# Fitting a nanobody to a Spo0A homolog

The surface covered by this nanobody lay near the N-terminus of the stage 0 sporulation protein A homolog from Lachnospiraceae. Two helices flanked the edge of a β-sheet, presenting a mixture of hydrophobic, polar and charged side chains.

Target sequence: MKKILLIDDNINFLKPLSNLLQKNFDVYMATGVKEAIQILESIHIDMICSDYFMGDGTGLDIIKKVNSLNICIPFIILSGLEDPELIQEVESCHAIFLNKTNPELLSKLCTIGYSE

Starting nanobody: QVQLVESGGGLVQAGGSLRLSCAASGRTSIIKDVGWFRQAPGKEREFVAAIRWSGDDTYYADSVKGRFTISRDNAKNTVYLQMNSLKPEDTAVYYCAADDSGTGPQISPQLYDYWGQGTQVTVSS

Modelled complex:
């Protein structure tokens, strides 16, 4: 199965989403930017799905690190709000924006992860 | 529902070795991942190593990579941490933790549901 890294400092969102995704992915979890970078430097990850605001930084901090490592994998930013300025910034970094409340969130993540 | 008991801590000279054990009891069939964490006085708890309960996936903090080895014995419901080439900086209380919701090694203490009481490791110069 493809390896997905889920990043969110809200474990009440992170754990239920991980349980849903385990059917289709090997799920790795991080609760912040530092932990996410530690995983990315040590484990091969096929797809990243990150919250934007976290206690120790933002999803953009992770995008910058991924780019500096020349890692070319799908990167999704999740948010509970559709802020046009945030969407524009995320998409200008070649990441995909998805709403946390999207009823098709799971199917969209699977489509992105397994597209060739 | 899961109880974890650490053992094997003690006093050791720098350059020496210790083997820690984490014995799991109760509903051990729900365990997905087991990790070792440590906390020195005045410091935050830090990740040491993790292993997937039903596989061979392992993960190590950079500070212990090449010196520490995590392993498991499923017949005894026990996870081990072999600590070699110990340094004074390794002095800490070592905690075993278990998780029932992940599928791979987890490095965040917030993701672990069950915790042992800890065992003291002291490395002297």
């Amino acid at each position: 199965m493809k390896k997905i890294l889920l990043i969110d400092d809200n474990i009440n969102f992170l754990k239920p989403l991980s349980n849903l995704l385990q059917k289709n992915f090997d799920v790795y979890m991080a609760t912040g930017v530092k932990e996410a970078i530690q995983i990315l430097e040590s484990i091969h990850i096929d797809m990243i799905c990150s919250d934007y605001f976290m206690g120790d930084g933002t999803g953009l901090d992770i995008i910058k690190k991924v780019n500096s490592l020349n890692i070319c994998i799908p990167f999704i930013i999740l948010s509970g709000l559709e802020d046009p300025e945030l969407i524009q910034e995320v998409e200008s970094c070649h990441a995909i924006f998805l709403n946390k409340t999207n009823p098709e969130l799971l199917s969209k993540l699977c489509t992105i992860g397994y597209s060739e | 529902q899961v109880q974890l008991v650490e053992s094997g801590g003690g006093l050791v000279q720098a350059g020496g070795s210790l083997r820690l054990s984490c014995a799991a009891s109760g509903r051990t069939s729900i365990i997905k991942d087991v990790g070792w964490f440590r906390q020195a006085p005045g410091k935050e708890r830090e990740f040491v190593a993790a292993i997937r309960w039903s596989g061979d996936d392992t993960y190590y903090a950079d500070s212990v990579k090449g010196r520490f080895t995590i392993s498991r014995d499923n017949a005894k419901n026990t996870v081990y941490l072999q600590m070699n080439s110990l340094k004074p900086e390794d002095t800490a209380v070592y905690y075993c933790a278990a998780d029932d919701s992940g599928t791979g090694p987890q490095i965040s203490p917030q993701l672990y549901d069950y915790w042992g009481q800890g065992t003291q490791v002291t490395v002297s110069s």

All structures and binding effects described here came from computation, not measurement. Residues are numbered sequentially along each chain, without an antibody numbering scheme. Each mutant was built on and compared with the parent, meaning the best design up to that point. The first parent, the starting nanobody, could not be placed reliably on the target.

## Mutant 1: tyrosine 59 to glutamine, serine 108 to tyrosine, leucine 111 to tryptophan

Predicted affinity fell. The substitutions removed an aromatic ring from the binder's CDR2 loop and added bulky aromatics to CDR3. Neither parent nor mutant had a dependable binding mode, so contacts could not explain the decline.

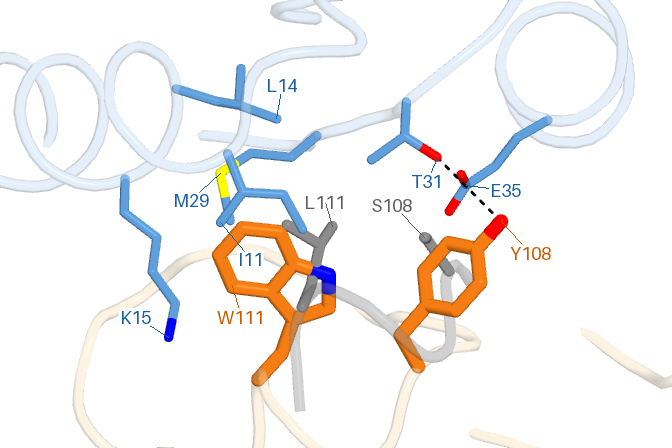
Leucine 111 to tryptophan and serine 108 to tyrosine near target Lys15, Met29 and Glu35, with old side chains gray, new ones orange and target residues blue. Throughout, dashed lines are the polar contacts of just the one model drawn; a bond that most other predictions lack is treated as absent in the text.

## Mutant 2: proline 105 to valine, glutamine 106 to arginine

This mutant underperformed in silico. CDR3 lost a backbone constraint and gained a positive charge, but with the placement still uncertain, the cause was unclear.

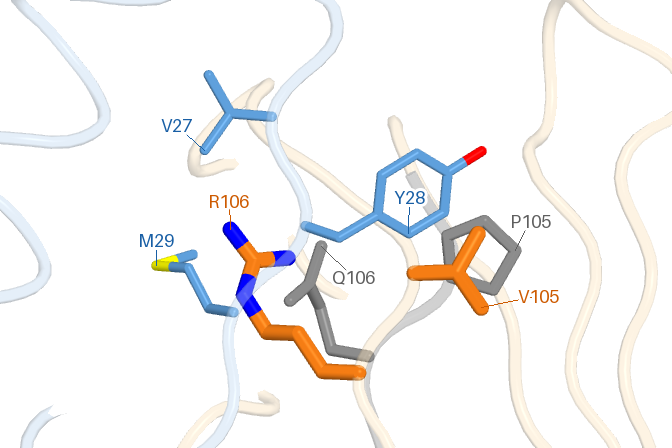
Glutamine 106 to arginine and proline 105 to valine beside target Val27, Tyr28 and Met29.

## Mutant 3: arginine 52 to proline, serine 101 to glycine

Predicted affinity rose, and this mutant became the parent. A credible binding mode emerged, in which the backbone of CDR3 Gly101 hydrogen-bonded to target Ser18 and Gln22. Pro52, in CDR2, made no consistent target contact.

Glycine may have let the loop bend toward the helix, or replacing the long, charged arginine may have helped CDR2 settle. Their contributions could not be separated.

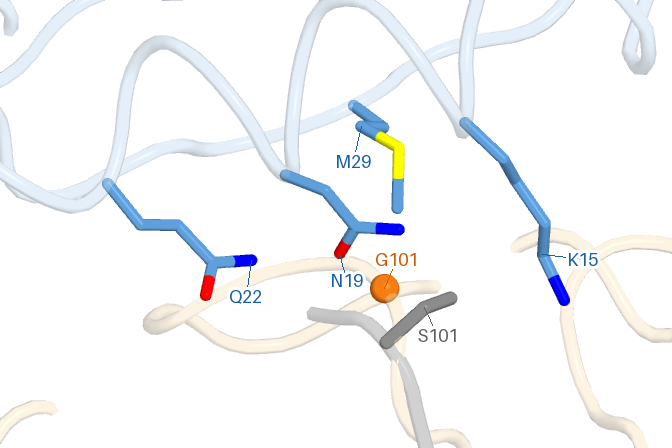
Serine 101 to glycine near target Lys15, Asn19, Gln22 and Met29.

## Mutant 4: glycine 101 to valine, proline 105 to valine

The ranking was essentially unchanged, and the parent stayed. Binder residue 101 exchanged its backbone hydrogen bonds for packing against target Lys15 and Met29. Binder Pro105 had rested on target Tyr28, whereas Val105 only grazed Tyr28 and Ile43. The new hydrophobic contact may have offset the losses.

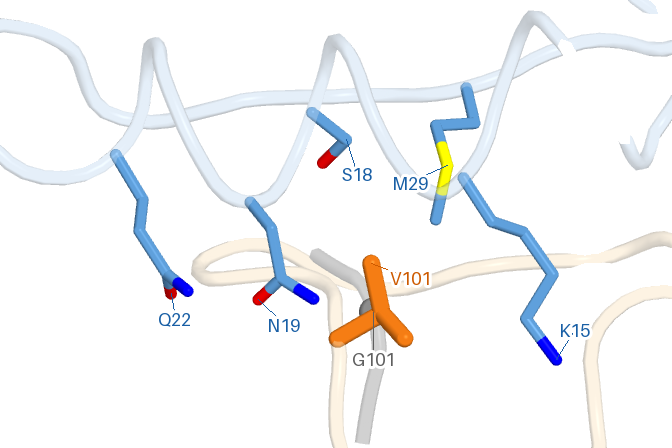
Glycine 101 to valine among target Lys15, Ser18, Gln22 and Met29.

## Mutant 5: aspartate 100 to asparagine, glycine 101 to valine, glutamine 110 to leucine

Predicted affinity fell sharply, and the binding mode became uncertain. In the parent's CDR3, Asp100 had brushed target Lys15 and Asn19, while Gln110 had skimmed target Ile11 and Thr31. Because Val101 had been tolerated in mutant 4, the other substitutions or the combination seemed likelier causes. Losing a negative charge near Lys15 was one possibility.

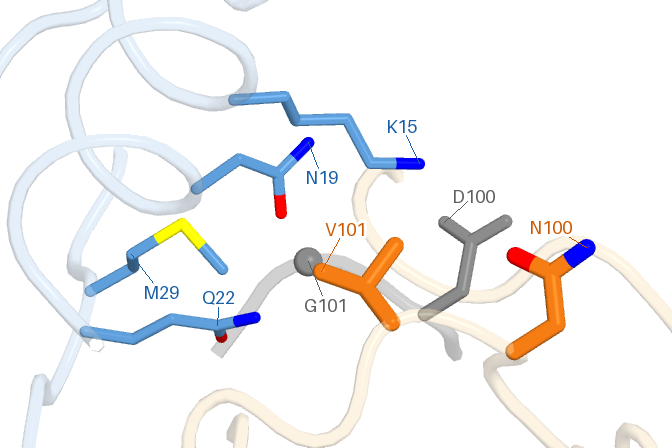
Glycine 101 to valine and aspartate 100 to asparagine near target Lys15, Asn19 and Gln22.

## Mutant 6: proline 52 to glycine, aspartate 99 to isoleucine

The pair ranked far worse and left the nanobody without a reliable placement. Neither CDR2 Pro52 nor CDR3 Asp99 had touched the target consistently, so direct contacts offered no explanation. Altered loop shape was a plausible cause.

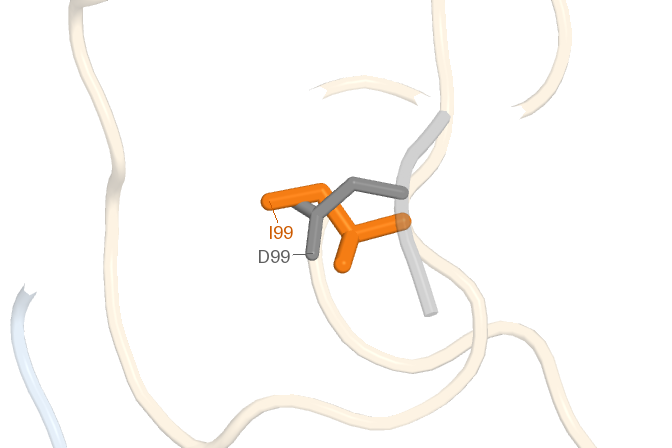
Aspartate 99 to isoleucine, with no target residue near enough to draw.

## Mutant 7: aspartate 57 to glycine, serine 108 to aspartate

This mutant underperformed badly in silico, with no well-defined complex. CDR2 Asp57 had formed a salt bridge to target Lys3 and a hydrogen bond to Tyr28, despite the like charge of target Asp26 nearby. Glycine could supply neither side-chain interaction. CDR3 Ser108 had hydrogen-bonded to target Glu35, which an aspartate would probably repel.

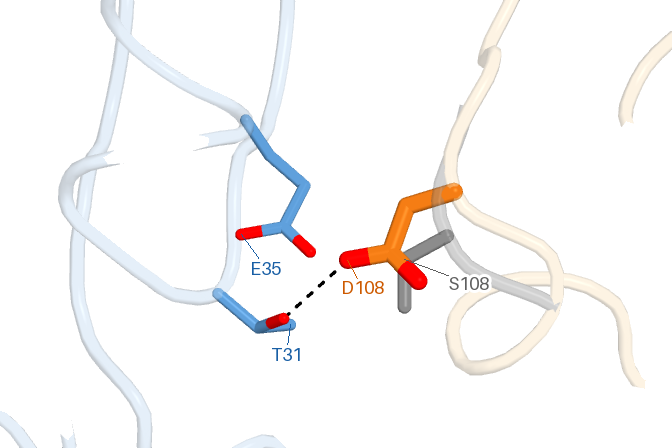
Serine 108 to aspartate beside target Thr31 and Glu35.

## Mutant 8: aspartate 57 to leucine, tyrosine 59 to threonine

A large fall in predicted affinity followed, and the placement became unreliable. Binder Tyr59 had lain against target Ser42 and Ile43 and hydrogen-bonded to the backbone of Gln38. Threonine was probably too short to do the same, while Leu57 lacked the charge to pair with target Lys3.

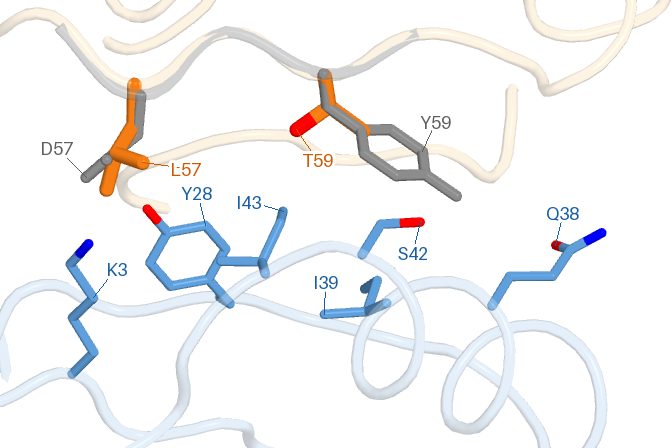
Aspartate 57 to leucine and tyrosine 59 to threonine, overlaid on the parent's pose near target Lys3, Tyr28, Gln38 and Ile43.

## Mutant 9: glycine 102 to lysine, leucine 111 to methionine

These CDR3 substitutions ranked far worse, leaving the binding mode unresolved. Binder Gly102 had lightly touched target Ser18, Gln22, Val27 and Met29, where a lysine may not have had room. Binder Leu111 had nestled against target Ile11, Lys15, Met29 and Thr31, its backbone hydrogen-bonded to Lys15. Flexible methionine may have filled that patch less well than branched leucine.

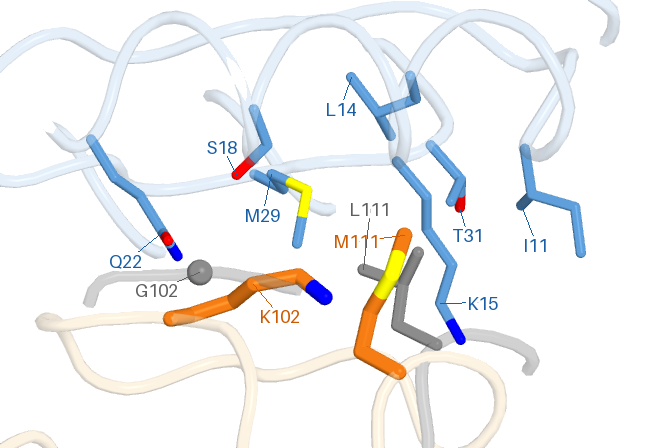
Leucine 111 to methionine and glycine 102 to lysine near target Ile11, Lys15, Gln22 and Met29.

## Mutant 10: tyrosine 59 to serine, isoleucine 107 to arginine

The mutant ranked worse and could not be positioned with confidence. CDR3 Ile107 had packed against target Glu35 and Gln38. Arginine could in principle pair with that glutamate, but no net benefit appeared when binder residue 59 also lost its ring.

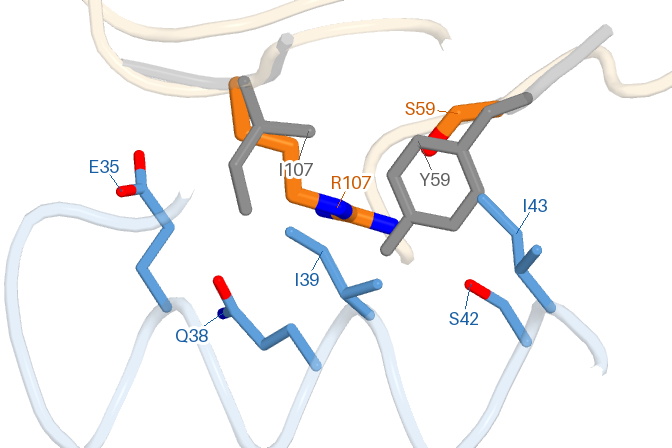
Isoleucine 107 to arginine and tyrosine 59 to serine along target Glu35, Gln38, Ser42 and Ile43.

## Mutant 11: aspartate 100 to tyrosine, glycine 102 to valine

Predicted affinity fell steeply, and no trustworthy placement remained. Both original CDR3 residues had made only glancing contacts, Asp100 around target Lys15 and Gly102 between helix and strand. Light contact need not mean spare room, and the added bulk or lost charge may have displaced the loop.

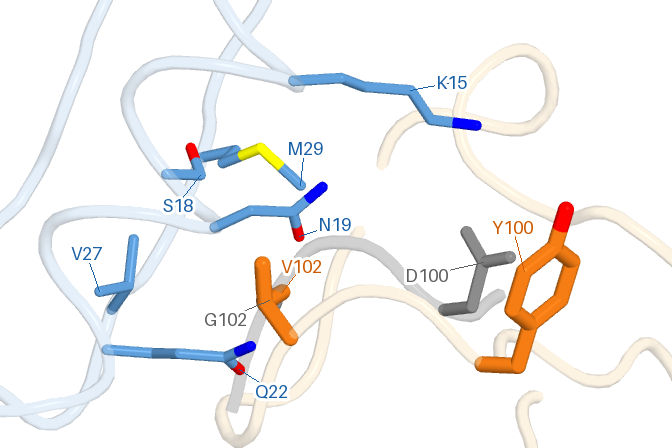
Glycine 102 to valine and aspartate 100 to tyrosine near target Lys15, Asn19, Gln22 and Val27.

## Mutant 12: tyrosine 59 to lysine, proline 105 to valine

In silico, this pair greatly underperformed the parent and gave no clear binding mode. Val105 had been tolerated in mutant 4, so suspicion fell on binder Lys59. It put a flexible, charged chain where a ring had covered target Ser42 and Ile43.

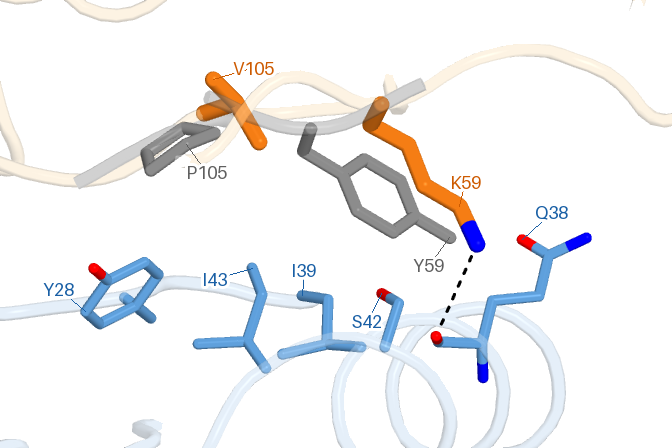
Tyrosine 59 to lysine and proline 105 to valine near target Tyr28, Ser42 and Ile43.

## Mutant 13: aspartate 57 to glycine, isoleucine 107 to valine

The mutant ranked far worse, its placement uncertain. Valine trimmed just one carbon from the binder side chain facing target Glu35 and Gln38. Removing the carboxylate that engaged target Lys3 and Tyr28 seemed the likelier cause, consistent with mutants 7 and 8.

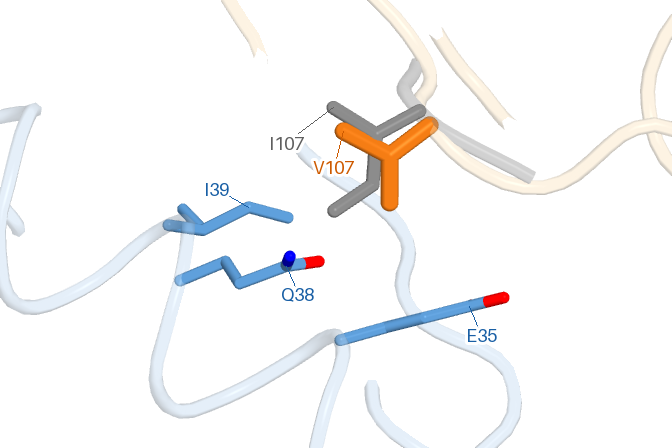
Isoleucine 107 to valine beside target Glu35, Gln38 and Ile39.

## Mutant 14: glycine 101 to isoleucine, isoleucine 107 to alanine

Predicted affinity fell a long way, and the complex became poorly defined. Binder Ile101 may have been too large near target Ser18 and Gln22, although valine had fitted. Ala107 also offered less surface to target Glu35 and Gln38, so the cause remained ambiguous.

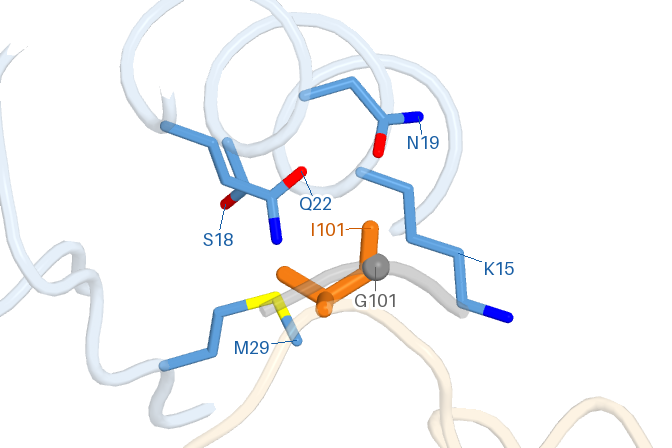
Glycine 101 to isoleucine among target Lys15, Ser18, Gln22 and Met29.

## Mutant 15: tyrosine 59 to leucine, isoleucine 107 to phenylalanine, glutamine 110 to leucine

This mutant outperformed the parent in silico, and all three substitutions were carried forward. Binder Leu59 gave up tyrosine's hydrogen bond and its contact with target Ser42 but still packed against Ile43. Phe107 kept the contacts with target Glu35 and Gln38 and also reached Ile39. Leu110 only brushed target Ile11.

Elsewhere, binder Asp57 gained packing with target Ile43, and binder Leu111 with target Leu14. Binder Thr103 shifted from target Gln22 to Asp26, while binder Gln106 lost its packing and hydrogen bond with target Met29. Better hydrophobic coverage may have outweighed the lost hydrogen bonds, though no single substitution could be credited.

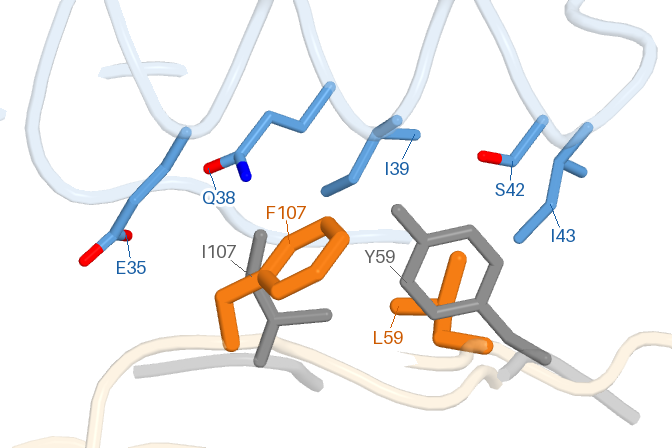
Tyrosine 59 to leucine and isoleucine 107 to phenylalanine along target Glu35, Gln38, Ile39 and Ile43.

## Mutant 16: leucine 59 to phenylalanine, serine 108 to threonine

Against the new parent, predicted affinity fell sharply. Binder Phe59 packed against target Ser42 as well as Ile43, and Thr108, like serine, only grazed target Thr31 and Glu35. Binder Gln106 regained contact with target Met29, but Asp57 and Leu111 lost their packing against target Tyr28 and Leu14, respectively. The larger side chains may have nudged the interface, although these modest changes hardly explained so large a fall.

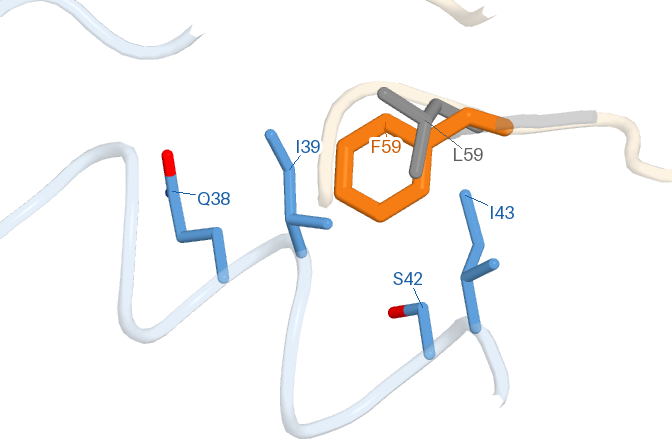
Leucine 59 to phenylalanine near target Gln38, Ile39, Ser42 and Ile43.

## Mutant 17: aspartate 57 to glycine, phenylalanine 107 to tryptophan

This combination ranked far worse and had no dependable placement. Glycine again removed the binder's salt bridge to target Lys3 and its hydrogen bond to Tyr28, along with packing against Tyr28 and Ile43. Tryptophan may also have crowded the target helix where Phe107 had fitted.

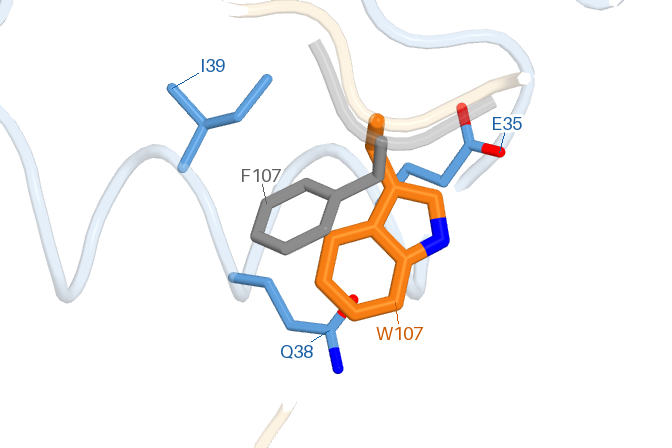
Phenylalanine 107 to tryptophan beside target Glu35, Gln38 and Ile39.

## Mutant 18: proline 105 to valine, phenylalanine 107 to alanine

Predicted affinity rose, and both CDR3 substitutions were kept. Pro105 had packed against target Tyr28 and Ile43, whereas Val105 only skimmed those residues and Ile39. Ala107 retained target Glu35 but gave up Gln38 and Ile39.

Binder Leu59 moved from target Ile43 to Ile39, and binder Thr103 gained target Met29. However, binder Asp99 lost a salt bridge that it had made to target Lys15 in this parent, Gly101 lost its hydrogen bond to target Ser18, and framework Asp62 approached the like-charged target Glu41. The contacts alone did not explain the gain. Perhaps removing the ring let Leu59 settle against the helix. Ala107 had appeared in the far poorer mutant 14, but there it accompanied Tyr59 and Ile101.

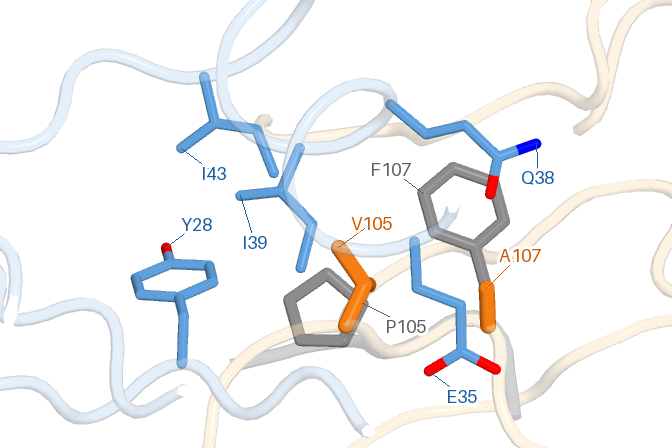
Phenylalanine 107 to alanine and proline 105 to valine near target Tyr28, Glu35, Ile39 and Ile43.

## The resulting design and what the predictions favored

Mutant 18 was the best design overall and ranked far better than the start, with a moderately confident predicted interface. It carried arginine 52 to proline, tyrosine 59 to leucine, serine 101 to glycine, proline 105 to valine, isoleucine 107 to alanine and glutamine 110 to leucine.

Final nanobody: QVQLVESGGGLVQAGGSLRLSCAASGRTSIIKDVGWFRQAPGKEREFVAAIPWSGDDTLYADSVKGRFTISRDNAKNTVYLQMNSLKPEDTAVYYCAADDGGTGVQASPLLYDYWGQGTQVTVSS

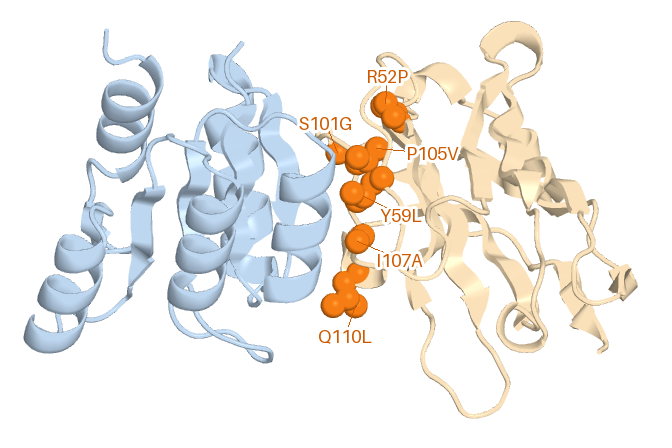
The whole final complex, with the target pale blue, the binder pale orange and side chains that differ from the start as orange spheres.

In CDR2, the predictions favored an acidic residue at 57, where aspartate paired with target Lys3 and hydrogen-bonded to Tyr28. At 59 they favored a medium-sized hydrophobic side chain, with leucine lying against target Gln38 and Ile39.

In CDR3, they favored small residues through positions 101 to 104. The Gly101 backbone hydrogen-bonded to target Gln22, Thr103 packed against target Val27 and Met29, and Gly104 bonded backbone to backbone with Val27. Further along, Ala107 met target Glu35, the small Ser108 met Thr31, and hydrophobic Leu111 covered Lys15, Met29 and Thr31. Preferences at binder positions 105 and 107 depended on context, with both phenylalanine and alanine at 107 appearing in improved designs.

The predictions disfavored mutants that removed binder Asp57 or Asp100, enlarged Gly102 or Ser108, replaced Leu111, or put glutamine, serine, threonine, lysine or phenylalanine at 59. Each of these substitutions came with others, so they were best read as cautions rather than isolated effects.